# Antibody Fv design against an SCP2 sterol-binding domain

The target is an SCP2 sterol-binding domain-containing protein from Marivivens.

Target sequence, possibly one domain of the protein: MTFEDNVAIIRKGTERASLSDTLKFDCGDDGCIVLGPEGVATADAPADCTIRISTDNLSKLLHGKLNPMTGVMMGKLKVSGNPAVAMKLGQLISQSL

Starting Fv, with heavy (HC) and light (LC) chains each numbered sequentially: VH: EVQLVESGGGLVQPGGSLRLSCAASGFSIFRTEMHWVRQAPGKGLEWVASINTYFLTKSYADSVKGRFTISADTSKNTAYLQMNSLRAEDTAVYYCARGEAVRGPGGYGIIVFAYWGQGTLVTVSS VL: DIQMTQSPSSLSASVGDRVTITCRASQSIGNGLAWYQQKPGKAPKLLIYSGDKLHSGVPSRFSGSRSGTDFTLTISSLQPEDFATYYCQQGDSDENIFTFGQGTKVEIK

This is the structural model for those sequences.
Amino acid sequence: MTFEDNVAIIRKGTERASLSDTLKFDCGDDGCIVLGPEGVATADAPADCTIRISTDNLSKLLHGKLNPMTGVMMGKLKVSGNPAVAMKLGQLISQSL
Amino acid sequence: EVQLVESGGGLVQPGGSLRLSCAASGFSIFRTEMHWVRQAPGKGLEWVASINTYFLTKSYADSVKGRFTISADTSKNTAYLQMNSLRAEDTAVYYCARGEAVRGPGGYGIIVFAYWGQGTLVTVSS
Amino acid sequence: DIQMTQSPSSLSASVGDRVTITCRASQSIGNGLAWYQQKPGKAPKLLIYSGDKLHSGVPSRFSGSRSGTDFTLTISSLQPEDFATYYCQQGDSDENIFTFGQGTKVEIK
């Protein structure tokens, strides 16, 4: 899965709702995905919650193939900021998939 | 004390639907992982589904994909299993369990089930 | 998917015997295996995690070991309360799918 494939999944998963908080996926050299009240953008901007994750691991997470608890334990993702923001997003994406 | 209590089991005809509940006490299901594991009469354990409330990640066994939906309501401290298009093969005791992430030597992580409910029986029969 | 092949499917033993149960993973899982005990009409009880770590409150007569993809649960001196069915379990964190072995029933001889 490409970085652009992940952006498309996130856009589809959030198209029916708006967020009051901001969430960032920081995929390192591949770029950043920021979700918030203004929709989805591919810019590195501050967010209320940041998930540092590789492009491949983000794809697995979005498809339910990466376990978040062992993923954090094994360093496959790192969560900073307000983790309740991540839960709200996961609920929206889960409904669309 | 951590407790999990399943409810909602019963007798249902093939093609029918049933909703199971797993009420948790002694901990919050917020930022945990809840699982359903079933056991057909006289048979072994079969994992069915999971939901992680940290990122609301869901996973299903192939045998139930498209028919079962796991969910959680953190305000009620309860996980659910919606079972549709039930088949005779779905007859089992359904346990809920809390998943725990543990780390082994060499950095491998695994989910284990240290806390289980008593189970609720689902019978799918004409 | 990773299959867990457990052997034997059943065994008969006497109090005081050394009992060995094996579980083979169809591919490498590192130490990512747990063992459970289940008595009739009861939920499973965690015994061993991470291949060889005893869960809290589990008697030291229980032990786990690994050789490659082969995992072993050993009961060094079988006690009356150990007559039960034993299951191995793995969780593939890269696939977020969990599988159990088919079980080993330990019966009184």

Nothing here has been made or assayed, so all structures and effects on binding are computed predictions.

## Heavy-chain loops around Pro68 and Met73

Candidate 1 combines HC T57V, R103Y and G107R, and predicted binding is unchanged. HC Val57 adds contact with the target's Gly64 and Pro68. (Residues without a chain label belong to the target.) HC Tyr103 keeps the arginine's hydrogen bond to the Met73 backbone and also reaches Met74, which HC Arg107 only grazes. HC Tyr54 meanwhile trades Val79 and Pro83 for Pro68 and Met69. The starting Fv remains the parent sequence.

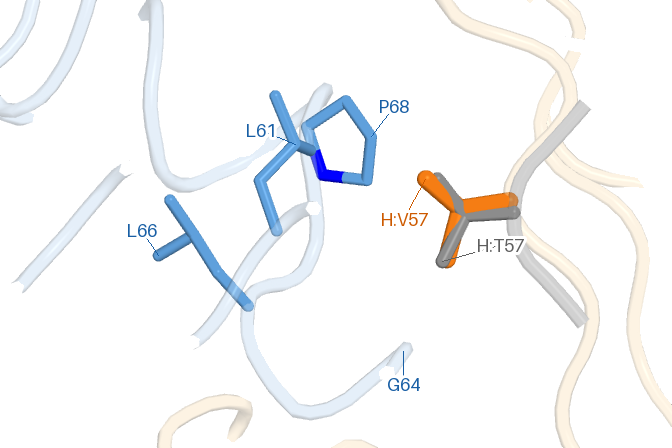
HC T57V beside Gly64 and Pro68, with the old side chain gray, the new one orange and target residues blue. Dashes in these pictures mark polar contacts in a single prediction; the discussion ignores those that don't recur across predictions.

Candidate 2, HC R103K, is neither a better nor a poorer predicted binder. Lysine still lies against Met73 but loses the hydrogen bond to its backbone, suggesting that this bond adds little here. The replacement is not kept.

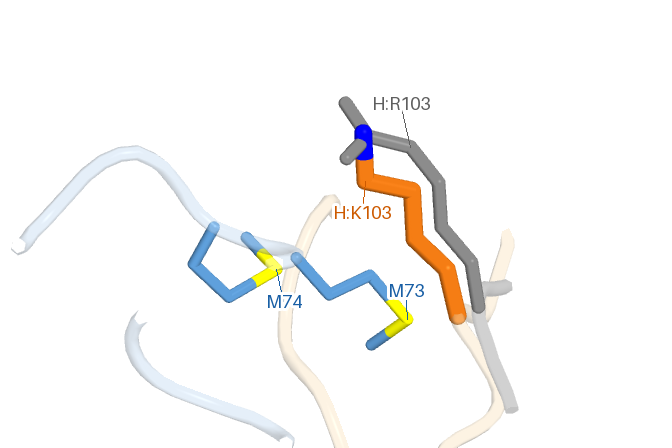
HC R103K with Met73 and Met74.

Candidate 3 pairs HC F55G with A101N and is a far poorer predicted binder. No reliable binding mode emerges. In the parent sequence, HC Phe55 sits among Ile51, Pro68, Ala86 and Leu89, and HC Ala101 meets Met69 and Met73. Removing the ring and placing a polar amide beside the methionines could each be costly.

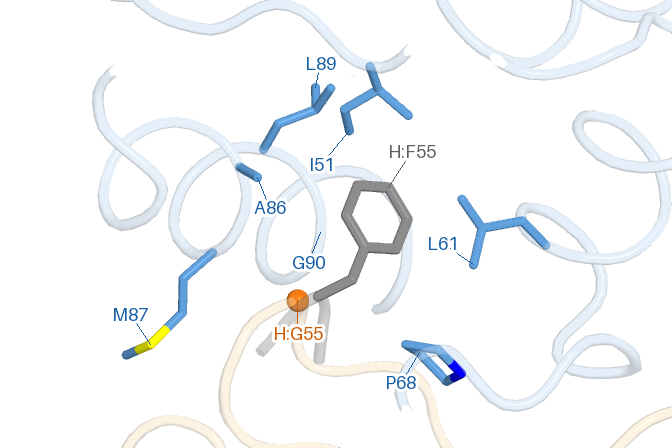
HC F55G laid onto the earlier design's pose, near Ile51, Pro68, Ala86 and Leu89.

With HC N52F, candidate 4 is predicted to stabilize the complex. The CDR-H2 asparagine contacted Pro68, while phenylalanine covers both Pro68 and Met69. An aromatic ring probably suits this nonpolar surface better than an amide does. Nearby contacts shift too, with HC Phe55 exchanging Ile51 for Val72. This becomes the parent sequence.

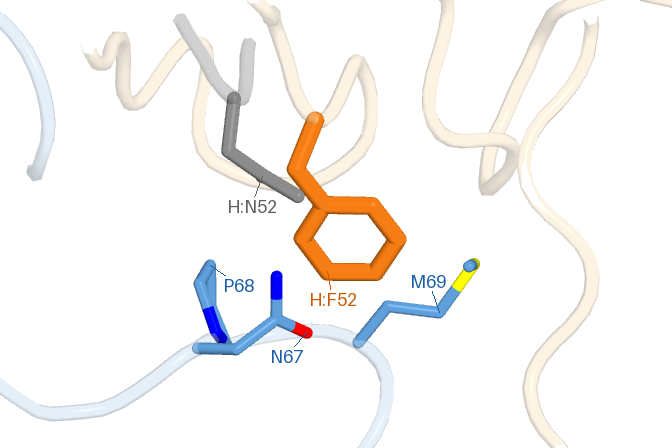
HC N52F with Asn67, Pro68 and Met69.

## CDR-H3, CDR-L3 and neighboring contacts

Candidate 5 carries HC Y108K with LC E95S and F98Y, leaving predicted binding about the same. LC Ser95 gives up the glutamate's salt bridge to Lys65, while the hydroxyl added by LC Tyr98 allows a hydrogen bond to Asn67. These effects may cancel. HC position 108 only brushes Met74 with either side chain. None of the replacements is retained.

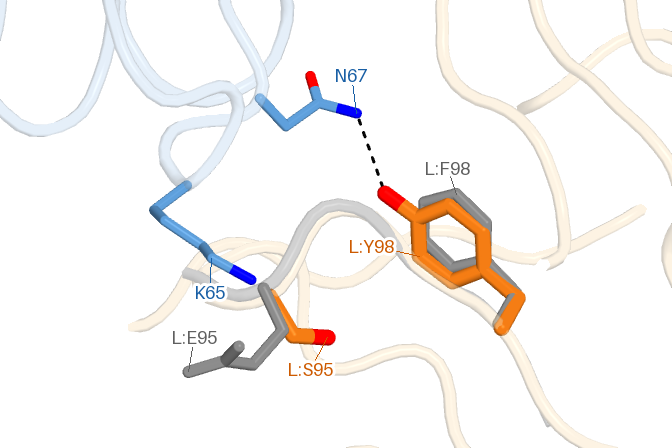
LC E95S and F98Y near Lys65 and Asn67.

Candidate 6 has HC Y108S alone, and predicted binding holds steady. Serine, like tyrosine, makes only glancing contact with Met74, so the ring seems dispensable. The parent sequence stays.

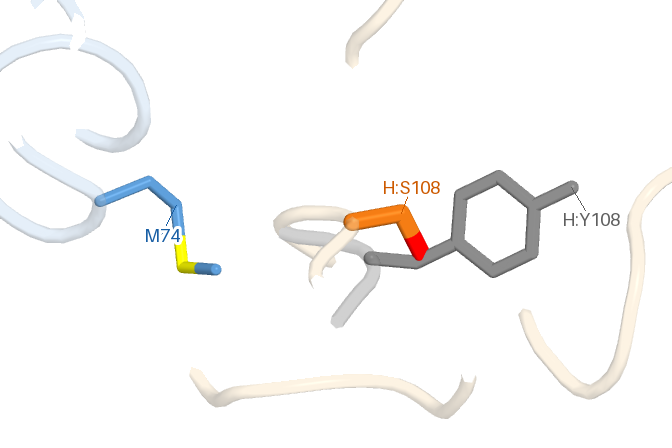
HC Y108S beside Met74.

Candidate 7 combines HC Y54L and Y108S, with no appreciable change in predicted binding. HC Leu54 keeps the tyrosine's contact with Pro83 but loses Val79, and HC Ser108 stays peripheral. A smaller hydrophobic residue appears adequate at HC 54, though neither replacement is adopted.

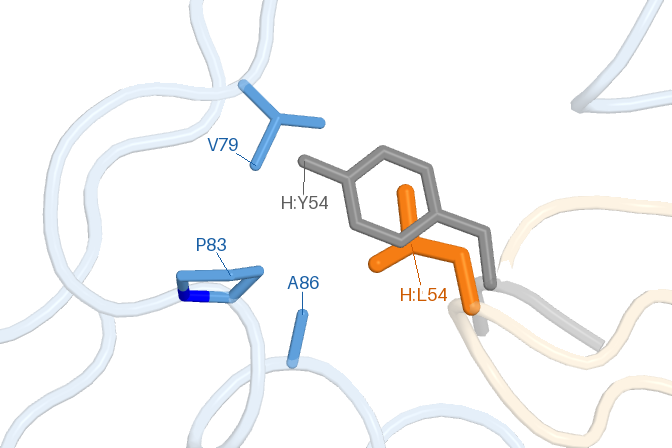
HC Y54L near Val79, Pro83 and Ala86.

Predicted binding is improved in candidate 8, which carries HC I111V and LC S93E. The shorter HC Val111 contacts Met69, where isoleucine met Asn67 and Thr70. LC Glu93 loses the serine's hydrogen bond to Thr70, keeps the backbone pairing with Asn67 and forms a salt bridge with Lys76. Both charge pairing and a better nonpolar fit are plausible causes, and they cannot be separated. Both replacements enter the parent sequence.

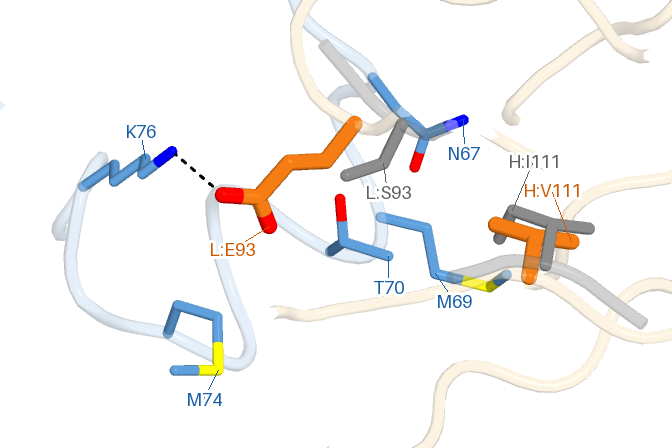
LC S93E and HC I111V with Asn67, Met69, Thr70 and Lys76.

Candidate 9, with HC G109A and LC E95T and N96T, is a better predicted binder. The added methyl of HC Ala109 rests against Thr70 and Met74, which glycine scarcely reached. LC Thr95 hydrogen-bonds to Asn67 through its backbone, whereas the glutamate by now only skimmed Lys65. LC Thr96 exchanges the asparagine's hydrogen bond to Asn67 for one to the Gly64 backbone, and LC Glu93 gains a backbone hydrogen bond to Thr70. Together, these small residues may let the loops sit more snugly. All three are carried forward.

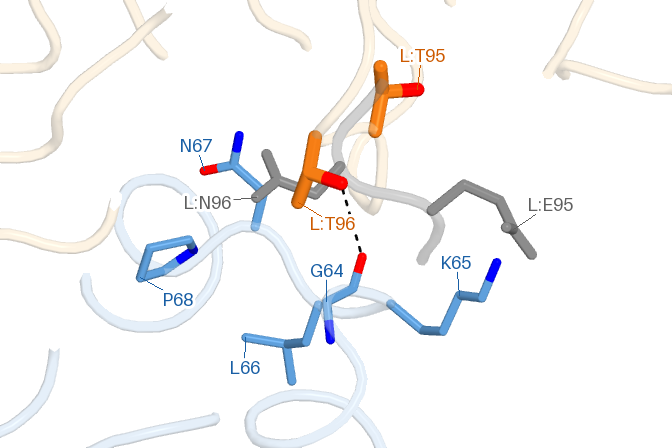
LC N96T and E95T along the target segment from Gly64 to Pro68.

## The hydrophobic pocket and the Asn67–Met73 stretch

Candidate 10, HC F55W, is predicted to destabilize the complex strongly. In the current parent sequence, HC Phe55 nestles among Pro68, Val72, Leu77, Val79, Ala86 and Leu89, with a backbone hydrogen bond to Gly90. Tryptophan reaches Ile51 and Leu61 but loses Val72, Leu89 and that bond. LC Glu93 also loses its links to Thr70 and Lys76, and LC Thr96 its bond to Gly64. The larger ring probably shifts how the whole Fv sits, and it is not kept.

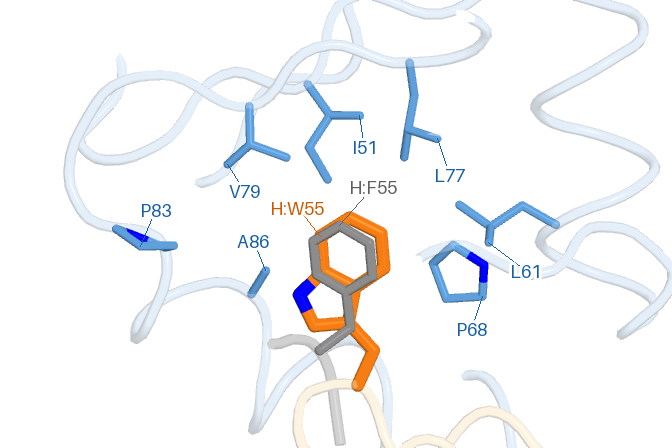
HC F55W among Ile51, Leu61, Pro68, Leu77, Val79 and Ala86.

Candidate 11 brings together HC F30Y, F52M and E100R, and predicted binding is sharply reduced. HC Tyr30 retains contact with Met87, and HC Arg100 is as marginal to Met69 as the glutamate was. HC Met52 touches Asn67 and Pro68 but leaves Met69, which HC Val111 also loses. Poorer coverage of Met69 may contribute, although the charge reversal could matter too. All three are dropped.

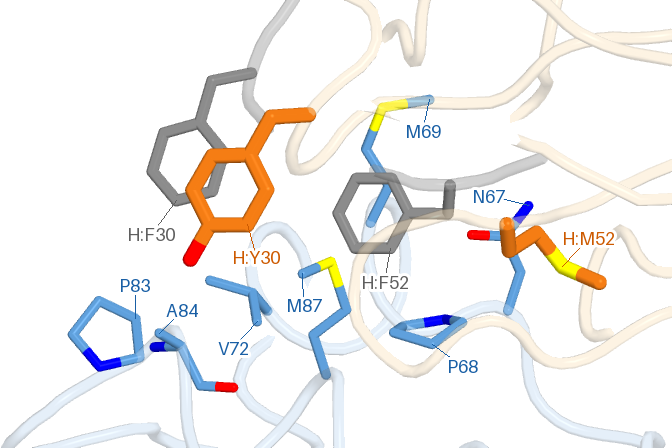
HC F52M and F30Y near Asn67, Pro68, Met69 and Met87.

HC E33I makes candidate 12 a much poorer predicted binder, with no dependable placement on the target. The CDR-H1 glutamate hydrogen-bonds to Asn67 while lying against Met69. Isoleucine is nonpolar enough for the methionine but cannot form that bond, so HC Glu33 likely serves as a polar anchor. It stays.

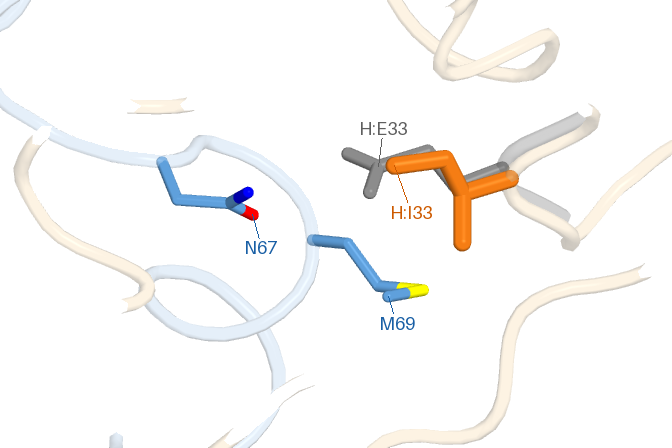
HC E33I laid onto the earlier design's pose, beside Asn67 and Met69.

In candidate 13, HC F55W, L56K and G99R greatly reduce predicted binding. The complex is too uncertain to assign new contacts. Tryptophan was already costly alone. Lysine also puts a charge where HC Leu56 met Met87, and arginine adds bulk where HC Gly99 lay just within reach of Met69, but their separate effects are unknown. The parent sequence stands.

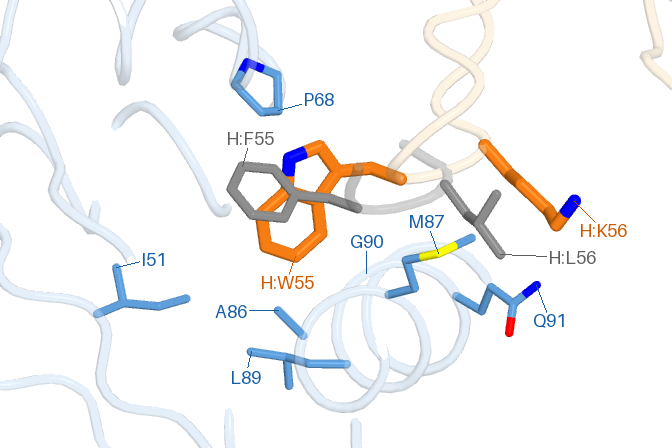
HC F55W and L56K with Pro68, Ala86, Met87, Leu89 and Gly90.

Candidate 14, HC R103P, is a poorer predicted binder and is set aside. Proline still contacts Met73 but loses the hydrogen bond to its backbone. Lysine lost that bond without penalty in an earlier parent sequence, so proline's restriction of the CDR-H3 backbone may be the likelier cause. The HC Phe30 contact with Met87 and the LC Thr95 bond to Asn67 also disappear.

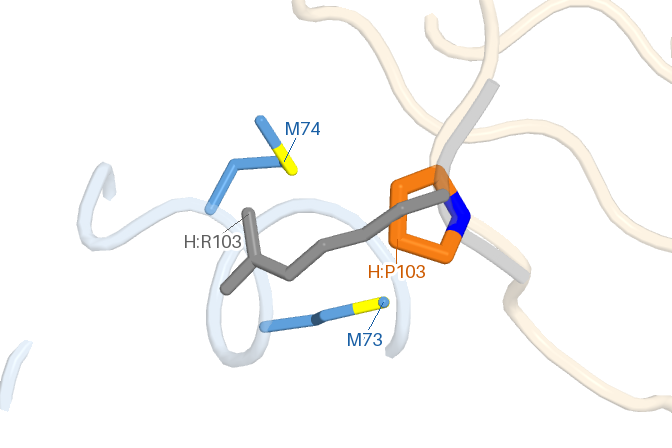
HC R103P with Met73 and Met74.

## CDR-H2 and its surroundings

For candidate 15, with HC Y54L, F55L and T57Y, predicted binding is essentially unchanged. HC Leu54 keeps Val79 but loses Val72. HC Leu55 fills less of the pocket, retaining Ala86, Leu89 and the Gly90 backbone bond. HC Tyr57 lies against Leu61, Pro68 and Ile93 and hydrogen-bonds to the Leu61 backbone, where threonine hardly engaged the target. Its ring may compensate for the smaller leucines. The set is not carried forward.

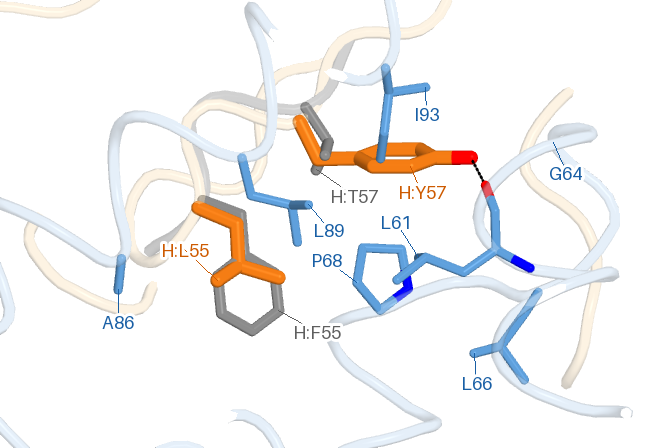
HC F55L and T57Y near Leu61, Pro68, Ala86, Leu89 and Ile93.

Candidate 16 joins HC F55L and R103P with LC E93L and is predicted to destabilize the complex severely. The Fv docks differently. HC Leu55 leaves the pocket for Ile9, His63 and Leu97, and HC Pro103 has no consistent partner. LC Leu93 cannot form the Lys76 salt bridge, and its backbone bonds to Lys60 instead of Thr70. Weakening several attachment points at once probably undoes the original arrangement, and the parent sequence is retained.

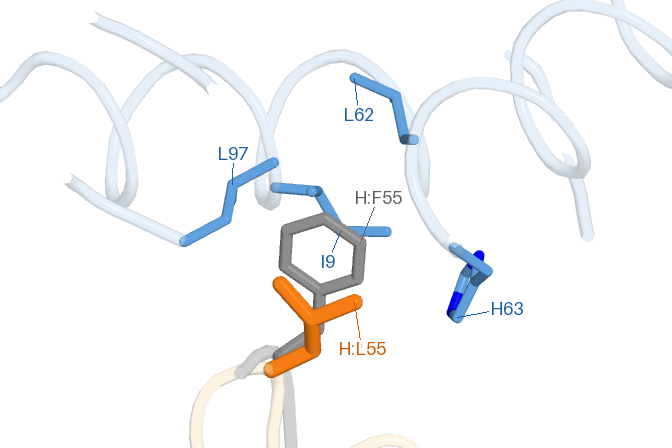
HC F55L with the old binder laid onto the new pose, near Ile9, His63 and Leu97.

Candidate 17, HC F55L with L56V, shows greatly reduced predicted binding and is not kept. HC Leu55 contacts only Ile51, losing the phenylalanine's pocket contacts and Gly90 bond. HC Val56 keeps Met87 and adds Gly90, Gln91 and a backbone hydrogen bond to Ser94, evidently without making up the loss. Comparison with candidate 15 suggests that leucine at HC 55 depends on support from its neighbors.

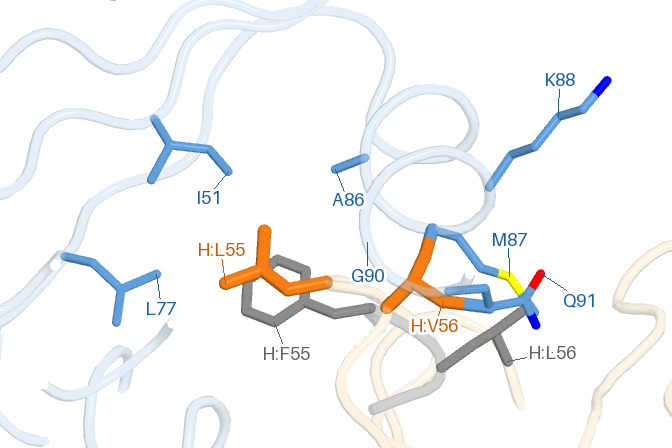
HC F55L and L56V near Ile51, Met87, Gly90 and Gln91.

## The interface as a whole

Candidate 9 is the best design, and a far better predicted binder than the starting Fv, with a confidently modelled interface. It carries HC N52F, G109A and I111V, and LC S93E, E95T and N96T.

Its sequence: VH: EVQLVESGGGLVQPGGSLRLSCAASGFSIFRTEMHWVRQAPGKGLEWVASIFTYFLTKSYADSVKGRFTISADTSKNTAYLQMNSLRAEDTAVYYCARGEAVRGPGGYAIVVFAYWGQGTLVTVSS VL: DIQMTQSPSSLSASVGDRVTITCRASQSIGNGLAWYQQKPGKAPKLLIYSGDKLHSGVPSRFSGSRSGTDFTLTISSLQPEDFATYYCQQGDEDTTIFTFGQGTKVEIK

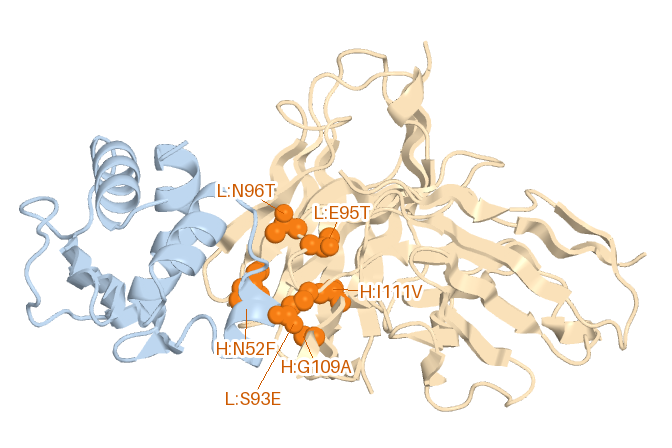
The final complex, with the target pale blue, the binder pale orange and side chains that differ from the start as orange spheres.

The predictions favor a hydrophobic core flanked by specific polar contacts. Phenylalanine at HC 55 suits the pocket lined by Pro68, Val72, Leu77, Val79, Ala86 and Leu89, and another at HC 52 covers Pro68 and Met69. Glutamate at HC 33 anchors Asn67. These positions have the clearest support, from single replacements.

With evidence only from combinations, the predictions also favor small nonpolar residues at HC 109 and 111 against Met69, Thr70 and Met74, an acid at LC 93 facing Lys76, and threonines at LC 95 and 96 along Gly64 to Asn67. HC 54 and 108 tolerate some variation, and HC 103 accepts long or aromatic side chains beside Met73.

The choices to avoid, on these predictions, are tryptophan at HC 55, a nonpolar replacement for HC Glu33 and proline at HC 103. Shrinking HC Phe55 is also risky, since it is tolerated only alongside HC Leu54 and Tyr57.